The target is a transporter substrate-binding domain-containing protein from Gammaproteobacteria, possibly just one domain of it.

Target sequence: MVLFSTTRTEQREPLFQWVGPIAATRVVLMARKADNIVISSVDDISRYTVGAILDDIGEQLLKSAGVAESSIKIIPSADALAKMLGAGRIQLWAYEENVARWYIKQSKLDNTQFEVVHVLKESDLYYTLNNNIPAETVQRLQNGVDKILNDKAAYQKILDRYL

Starting minibinder sequence: QSSSRSSKAAIQFILLIQLIILLALAQDINGDDGDEDLKKVLKEILKSLKDEIKEMKDDDDDELKKLIKKNFKPVLKALKKLQ

This is the structural model for those sequences.
Amino acid sequence: MVLFSTTRTEQREPLFQWVGPIAATRVVLMARKADNIVISSVDDISRYTVGAILDDIGEQLLKSAGVAESSIKIIPSADALAKMLGAGRIQLWAYEENVARWYIKQSKLDNTQFEVVHVLKESDLYYTLNNNIPAETVQRLQNGVDKILNDKAAYQKILDRYL
Amino acid sequence: QSSSRSSKAAIQFILLIQLIILLALAQDINGDDGDEDLKKVLKEILKSLKDEIKEMKDDDDDELKKLIKKNFKPVLKALKKLQ
Repeated sequence: MVLFSTTRTEQREPLFQWVGPIAATRVVLMARKADNIVISSVDDISRYTVGAILDDIGEQLLKSAGVAESSIKIIPSADALAKMLGAGRIQLWAYEENVARWYIKQSKLDNTQFEVVHVLKESDLYYTLNNNIPAETVQRLQNGVDKILNDKAAYQKILDRYL
Repeated sequence: QSSSRSSKAAIQFILLIQLIILLALAQDINGDDGDEDLKKVLKEILKSLKDEIKEMKDDDDDELKKLIKKNFKPVLKALKKLQ
């Protein structure tokens, strides 16, 4: 049996054979490069207007970190937040990095004008395979994943075709 | 403690990335029928992705969900050549 999108932990380590990472996720603070924002502490975050999605992990992480509620602007649409960030109506956007960049692209904004200024949380995701699957087969899957992900140009070309 | 909670959109994006990786793996095998164990594992991964996509609840007009459903059919067609 093969499970996917599993966070790898010490408690889970002996339960499976692991192939990956297959994806990395980071919940970040995205900003325009032109704003020259530097985040060194939670207090720095509270000095800016920070956009987040209602009930999203980004909002939860901001609150648990102690960011002032008055600094957090809650908007229910990632499309709107991407446009607001590009227009400077918010200075920071708390969201998952890959999805944020996809919405920036969909808003016809130039992703090279934006940068991650702080990482709120990061995780790597793996395929999990039953322990009775032959180790040689697991290794071949790992080799295939590595080959795809290490050829950055080919990988980006595939992403551009389907995203 | 809330470290494992991903946004719904992030989960959908991860599913799309996995479909793309699976498509690339299937194309790289290129009809080499000698590797039945790896093909079986790829088919199991595909089944797990289908089940996960099928279990996604519709939360009104999610653009990533529409994109995943749109690309799912071409991936299935490519993977049938693996069988």

All structures and binding outcomes described here come from a structure prediction model, not from measurement.

What happens when the binder receives I20Y + S48Y? Predicted binding stays about level, and the starting design remains the best design so far. In the binder's first helix, Ile20 rests against target Ile158 and Tyr162, and the tyrosine keeps only Ile158. In the second helix, Tyr48 gives up the serine's hydrogen bond to the backbone of target Val2 but bonds to target Ser5. The gains and losses may simply cancel.

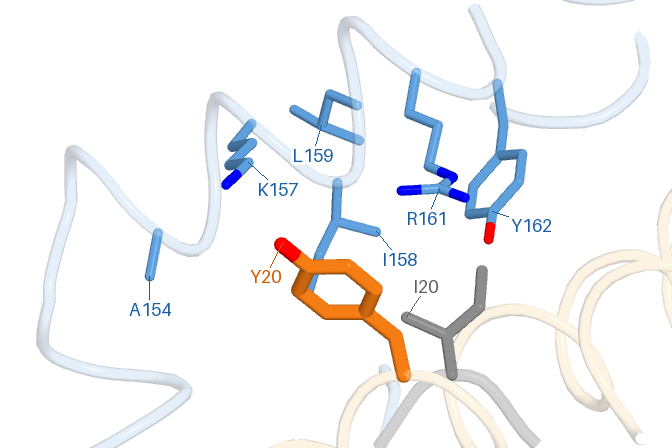
I20Y near target Ile158, Leu159 and Tyr162, with the old side chain in gray, the new one in orange and target residues in blue. The close-ups each come from a single predicted structure, whose polar contacts are dashed; some don't hold up in repeat predictions, and the text doesn't count them.

How does the binder fare with L25R + D62Q? The pair is predicted to diminish binding sharply and is dropped. The model can no longer place the binder reliably. Leu25, in the first helix, had lain against target Gly144 and Ile148, whereas the loop residue Asp62 had no lasting contact. Putting a charged arginine on that nonpolar surface is the likelier cause, though neither swap is tested alone.

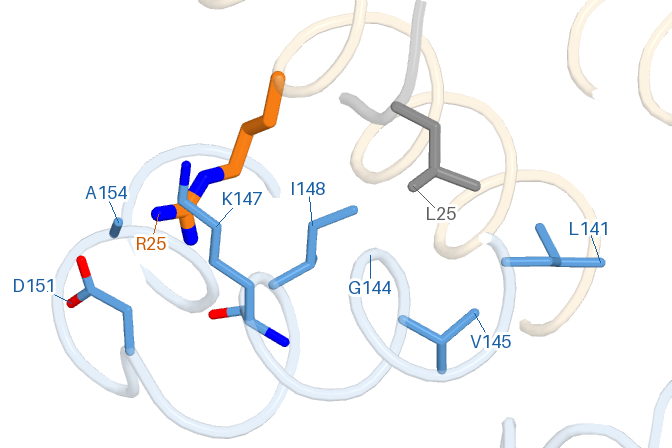
L25R, laid onto the earlier design's pose, near target Gly144, Val145 and Ile148.

What about I17L + D35P? Together they are predicted to boost binding, and this becomes the best design so far. Leu17, in the first helix, only grazes target Tyr155, Leu159 and Leu163, much as isoleucine did. In the following loop, Pro35 stays against target Arg140 but loses the aspartate's salt bridge. The contacts do not explain the gain. Leucine's greater ease in a helix or proline's stiffening of the loop could contribute.

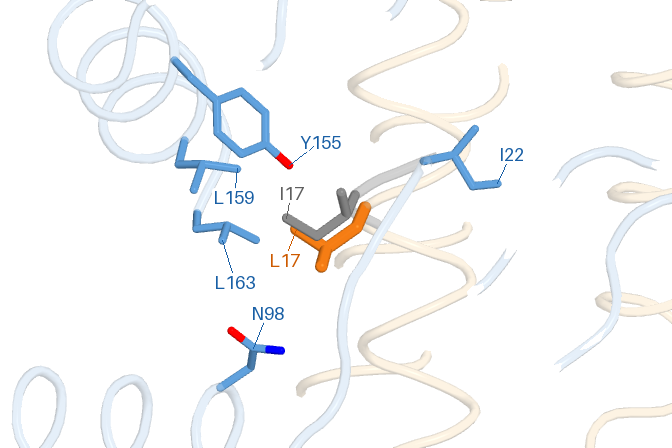
I17L among target Ile22, Asn98, Tyr155, Leu159 and Leu163.

What does I21M do, also in the first helix? It is predicted to boost binding and is carried forward. Where the isoleucine packed against target Leu149, methionine also reaches target Ile22, Tyr127, Val145, Ile148 and Tyr155. Its longer, unbranched, flexible side chain appears to fill a hydrophobic pocket that isoleucine only partly occupies. Because this swap comes alone, the credit belongs to it.

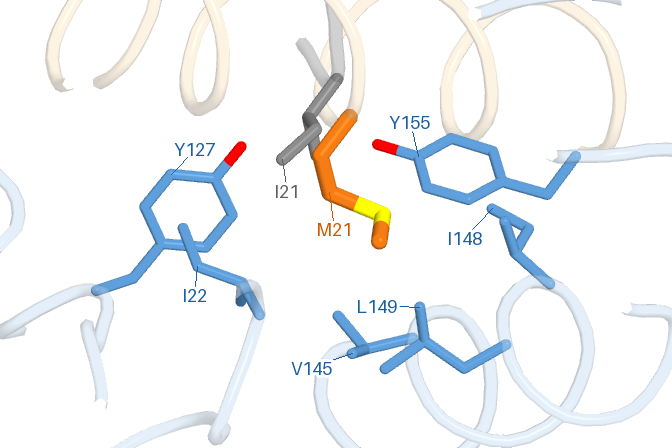
I21M among target Ile22, Tyr127, Val145, Ile148, Leu149 and Tyr155.

Does D37E, in the binder's second helix, make a difference? Predicted binding hardly moves, so Asp37 stays. The aspartate forms a hydrogen bond with target Thr137 and a salt bridge with target Arg140. Glutamate, with the same charge on a longer arm, still touches Thr137 but makes neither bond, which suggests that these bonds add little.

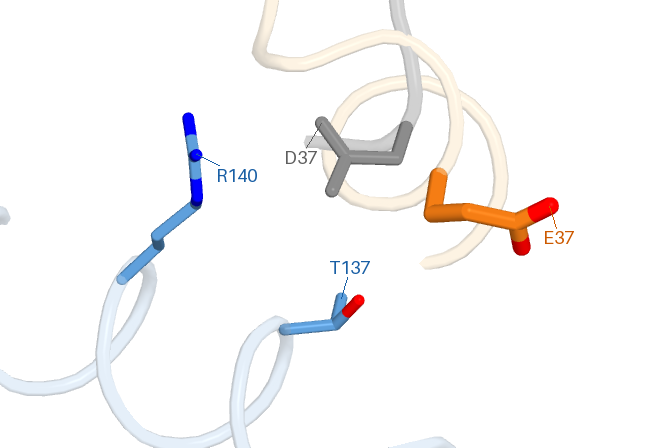
D37E beside target Thr137 and Arg140.

And if the same side chain is removed with D37G? Again binding is predicted to hold steady, and the best design so far stands. Glycine only brushes target Thr137 and cannot form a salt bridge. With both a longer side chain and none at all tolerated, this position seems undemanding, perhaps because water competes well for its polar partners.

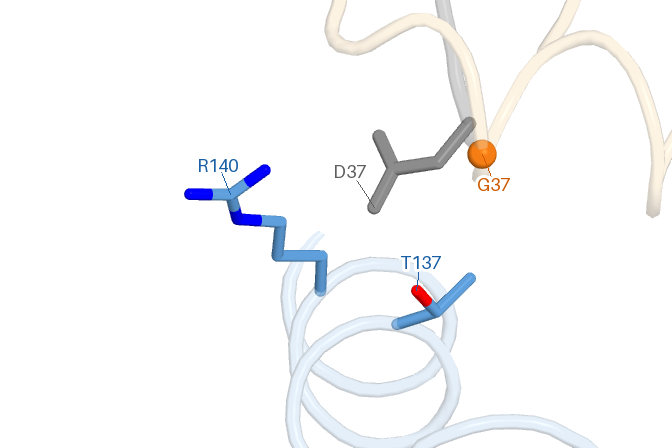
D37G next to target Thr137 and Arg140.

What comes of D28Y, late in the first helix? Predicted binding is essentially unchanged, and the swap is not kept. Asp28 forms a salt bridge with target Lys147, while the tyrosine lies against both that lysine and target Gly144. Ring packing may replace what the charge pair supplied, or neither may matter much.

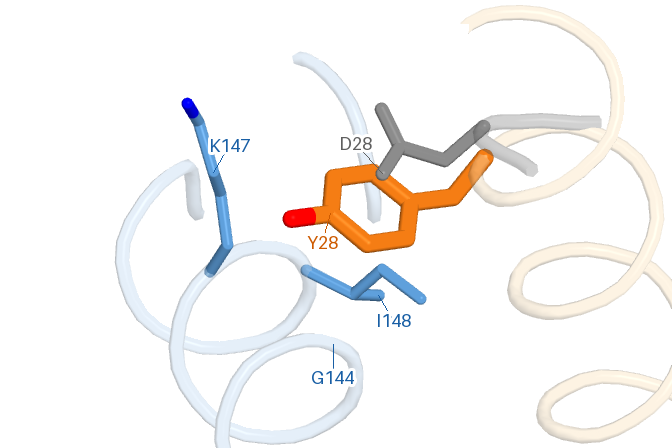
D28Y near target Gly144, Lys147 and Ile148.

How does Q18A + E52Q compare? It is predicted to bind about as well as the best design so far, which stays in place. In the first helix, Gln18 packs against target Ser5, Ile22 and Tyr127. Alanine touches target Phe4 instead, but retains the backbone hydrogen bond to Tyr127. In the second helix, Gln52 meets Phe4 just as glutamate did. The glutamine side chain at 18 therefore looks dispensable.

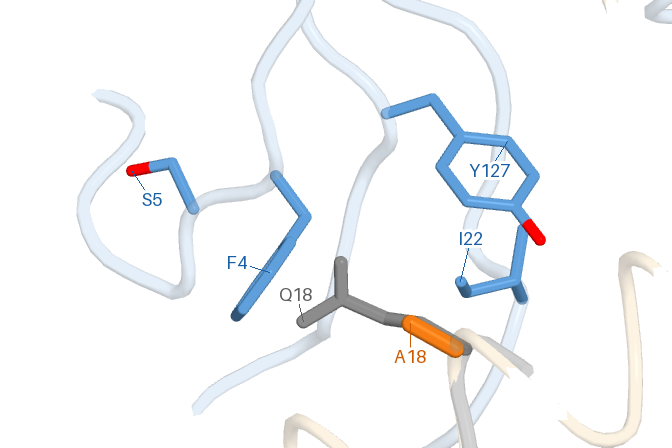
Q18A among target Phe4, Ser5, Ile22 and Tyr127.

What follows from L42V + A78V? These swaps are predicted to diminish binding and are set aside. Position 42, in the second helix, only skims target Leu141 as either leucine or valine. Position 78, in the third, loses a faint contact with target Tyr162. Such small interface changes hardly explain the result. Valine suits helices less well than either original residue, so the cost may lie in the binder's own fold.

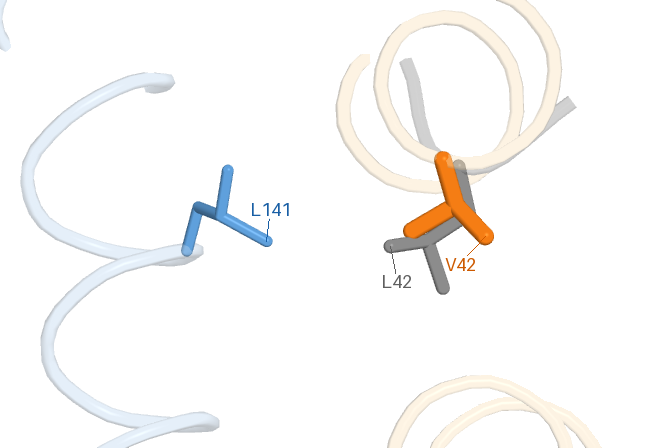
L42V beside target Leu141.

What is the effect of L16P + A78T? Predicted binding falls steeply, and neither swap is kept. Pro16 touches target Leu163 as leucine did, while Thr78 loses the light contact with target Tyr162. Elsewhere, binder Phe13 parts from Leu163 and binder Gln18 loses its backbone bond to target Tyr127. Proline cannot donate a backbone hydrogen bond, so it may distort the first helix, although Thr78 could share the blame.

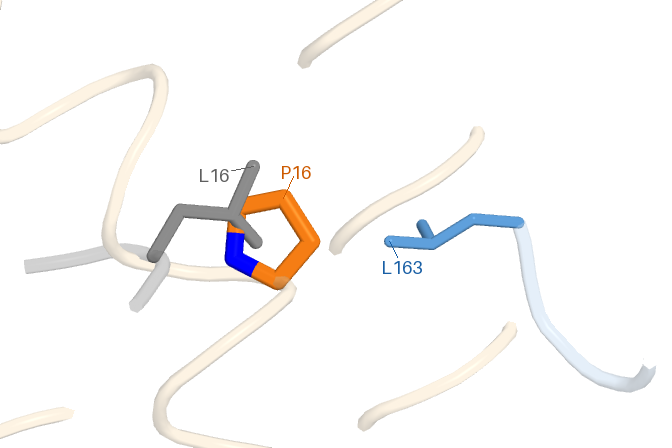
L16P beside target Leu163.

Does P35G alter the picture? Binding is predicted to remain much the same, so Pro35 stays. Glycine has only slight contact with target Arg140, but the backbone of binder Gly34 now bonds to that arginine, while binder Asp37 loses its bond to target Thr137. The loop apparently accommodates either residue, which argues against proline's rigidity being the source of the earlier gain.

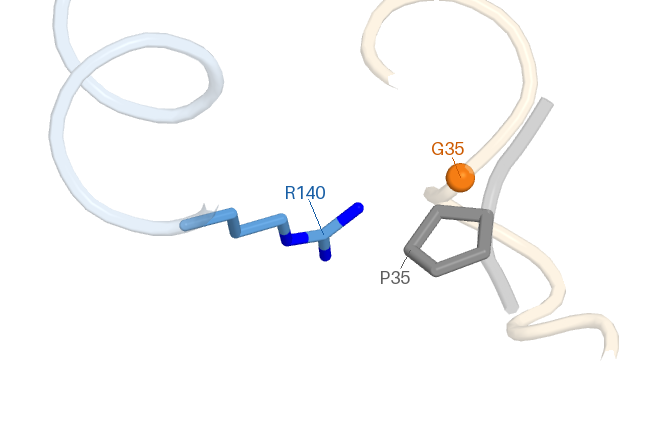
P35G next to target Arg140.

Where does L23V + L42F lead? It is predicted to diminish binding greatly and is discarded. Val23, in the first helix, still meets target Tyr162, and Phe42 packs against target Leu141 more fully than leucine did. However, binder Leu22 loses its backbone bond to target Tyr127, and binder Ile45 loses contact with that same residue. Either swap may unsettle how the helices sit together. Closer packing at one position does not guarantee a better design.

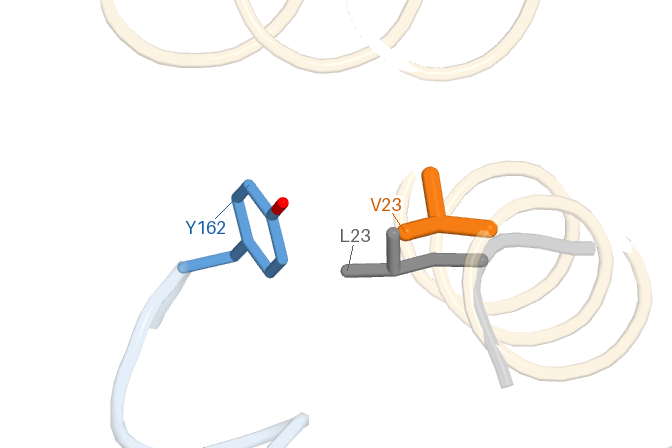
L23V beside target Tyr162.

How does the binder respond to Q18F + E52L? The model predicts a large loss of binding, and the best design so far is retained. No dependable bound arrangement emerges. Gln18 had sat among target Ser5, Ile22 and Tyr127, with Glu52 against target Phe4. Since alanine is tolerated at 18, a rigid aromatic ring may be too bulky there, but the leucine's part cannot be separated out.

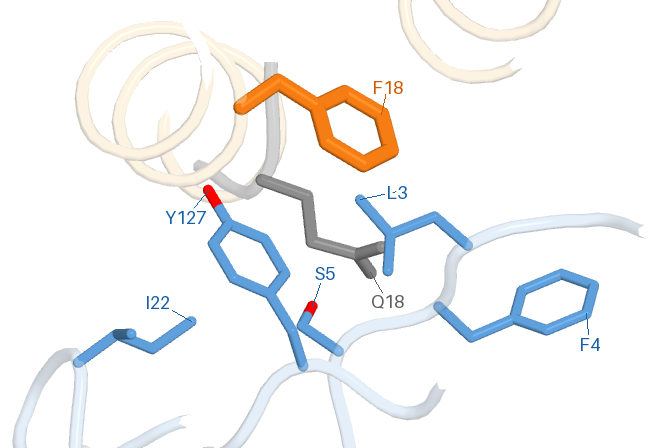
Q18F among target Leu3, Phe4, Ser5, Ile22 and Tyr127.

What about Q18N + L23P, both in the first helix? This pair is predicted to diminish binding severely and is not adopted. Asn18 touches target Phe4 and hydrogen bonds to target Tyr127, but Pro23 loses the leucine's contact with target Tyr162. The whole binder shifts, drawing its Phe13 away from target Val99 and Trp102. Given that position 18 accepts a small residue, the helix-breaking proline is the stronger suspect.

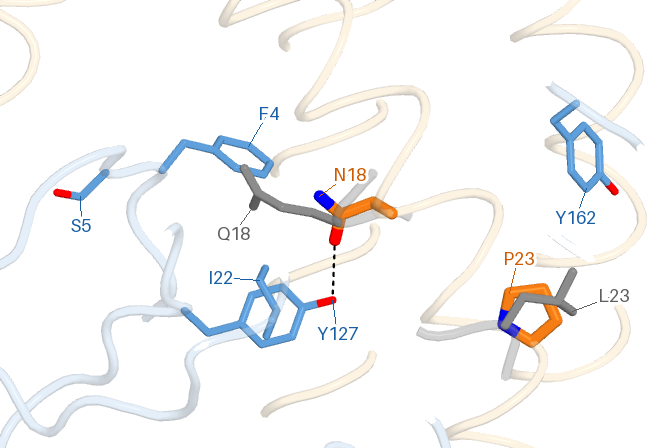
Q18N and L23P near target Phe4, Ser5, Ile22, Tyr127 and Tyr162.

What happens with L22K + L67R? Predicted binding drops heavily, and both swaps are left behind. The model finds no convincing placement for the binder. Leu22, in the first helix, had bonded through its backbone to target Tyr127, and Leu67, in the third, had rested on target Trp102. Replacing both with charged residues may disrupt hydrophobic packing at the interface, within the binder, or both.

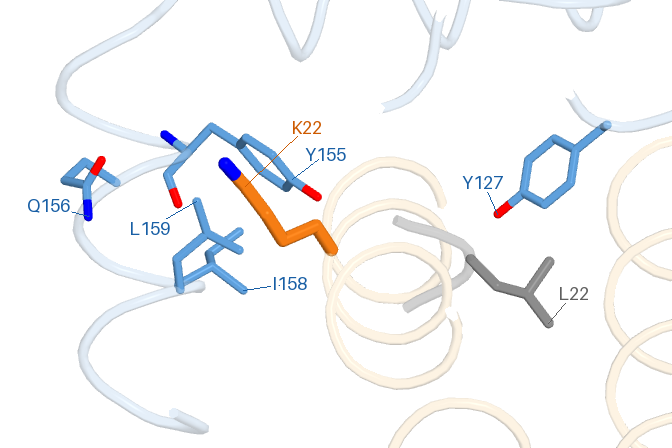
L22K, laid onto the earlier design's pose, near target Tyr127, Tyr155 and Leu159.

And F13M + I14K, neighbors in the first helix? They are predicted to boost binding, giving a new best design so far. Met13 keeps the phenylalanine's contacts with target Asn98, Val99, Trp102 and Leu163. Lys14 keeps target Thr25 and Leu125 and adds target Phe4, plausibly packing with its long carbon stem while its charge reaches water. Binder Leu17 also gains contact with Asn98, and binder Gln18 bonds to the backbone of target Tyr126. Flexible side chains may let the helix settle more closely, but neither swap can be credited alone.

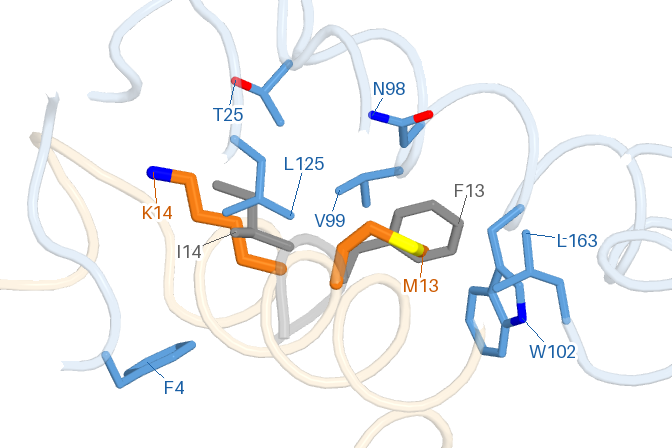
F13M and I14K among target Phe4, Thr25, Asn98, Val99, Trp102, Leu125 and Leu163.

What does L16K + E52Q bring? Predicted binding is about the same, so the pair is not taken up. Lys16 preserves the contact with target Leu163, and Gln52 the one with target Phe4. The binder's N-terminal serines gain hydrogen bonds, while its Lys14 and Leu17 lose some packing. Position 16 thus tolerates a charge, consistent with the idea that proline's trouble there lies in the backbone.

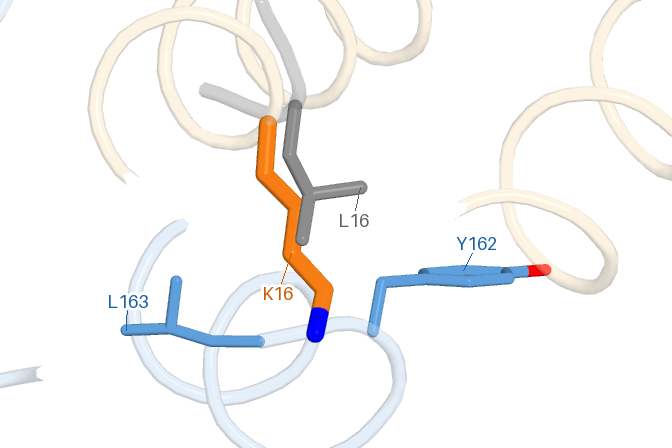
L16K near target Tyr162 and Leu163.

The best design overall carries F13M + I14K + I17L + I21M + D35P. It is predicted to bind far better than the starting design, and its interface is modelled with confidence.

Final sequence: QSSSRSSKAAIQMKLLLQLIMLLALAQDINGDDGPEDLKKVLKEILKSLKDEIKEMKDDDDDELKKLIKKNFKPVLKALKKLQ

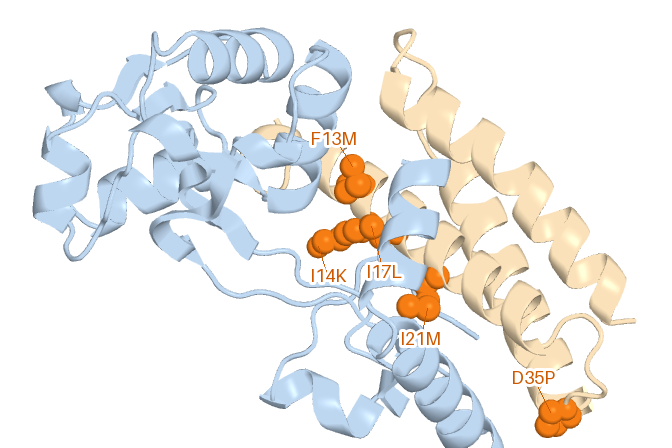
The whole final complex, with the target in pale blue, the binder in pale orange and side chains that differ from the start as orange spheres.

For this target, the predictions favor an unbroken, largely hydrophobic first helix. The clearest preference is for a long, flexible, nonpolar side chain at binder position 21, where methionine fills the pocket around target Ile22, Tyr127, Val145, Ile148, Leu149 and Tyr155. Binder Ile20 and Leu23 cover target Tyr162, and binder Leu25 lies on the target helix running through Gly144 and Ile148. Methionine at 13 and lysine at 14 are favored as a pair, facing target Trp102 and Phe4 respectively. The other helices add hydrophobic support, with binder Ile45 on target Tyr127, Leu49 on target Phe4 and Leu67 on target Trp102.

The predictions are relaxed about the salt bridges from binder positions 28, 35 and 37, and they accept lysine at 16, alanine at 18 and glutamine at 52. They disfavor proline within the first helix, charges in place of Leu22, Leu25 or Leu67, a bulky ring at 18, and the replacements tried for Leu23, Leu42 and Ala78. All of these warnings come from paired swaps, so they mark likely risks whose individual costs remain unknown.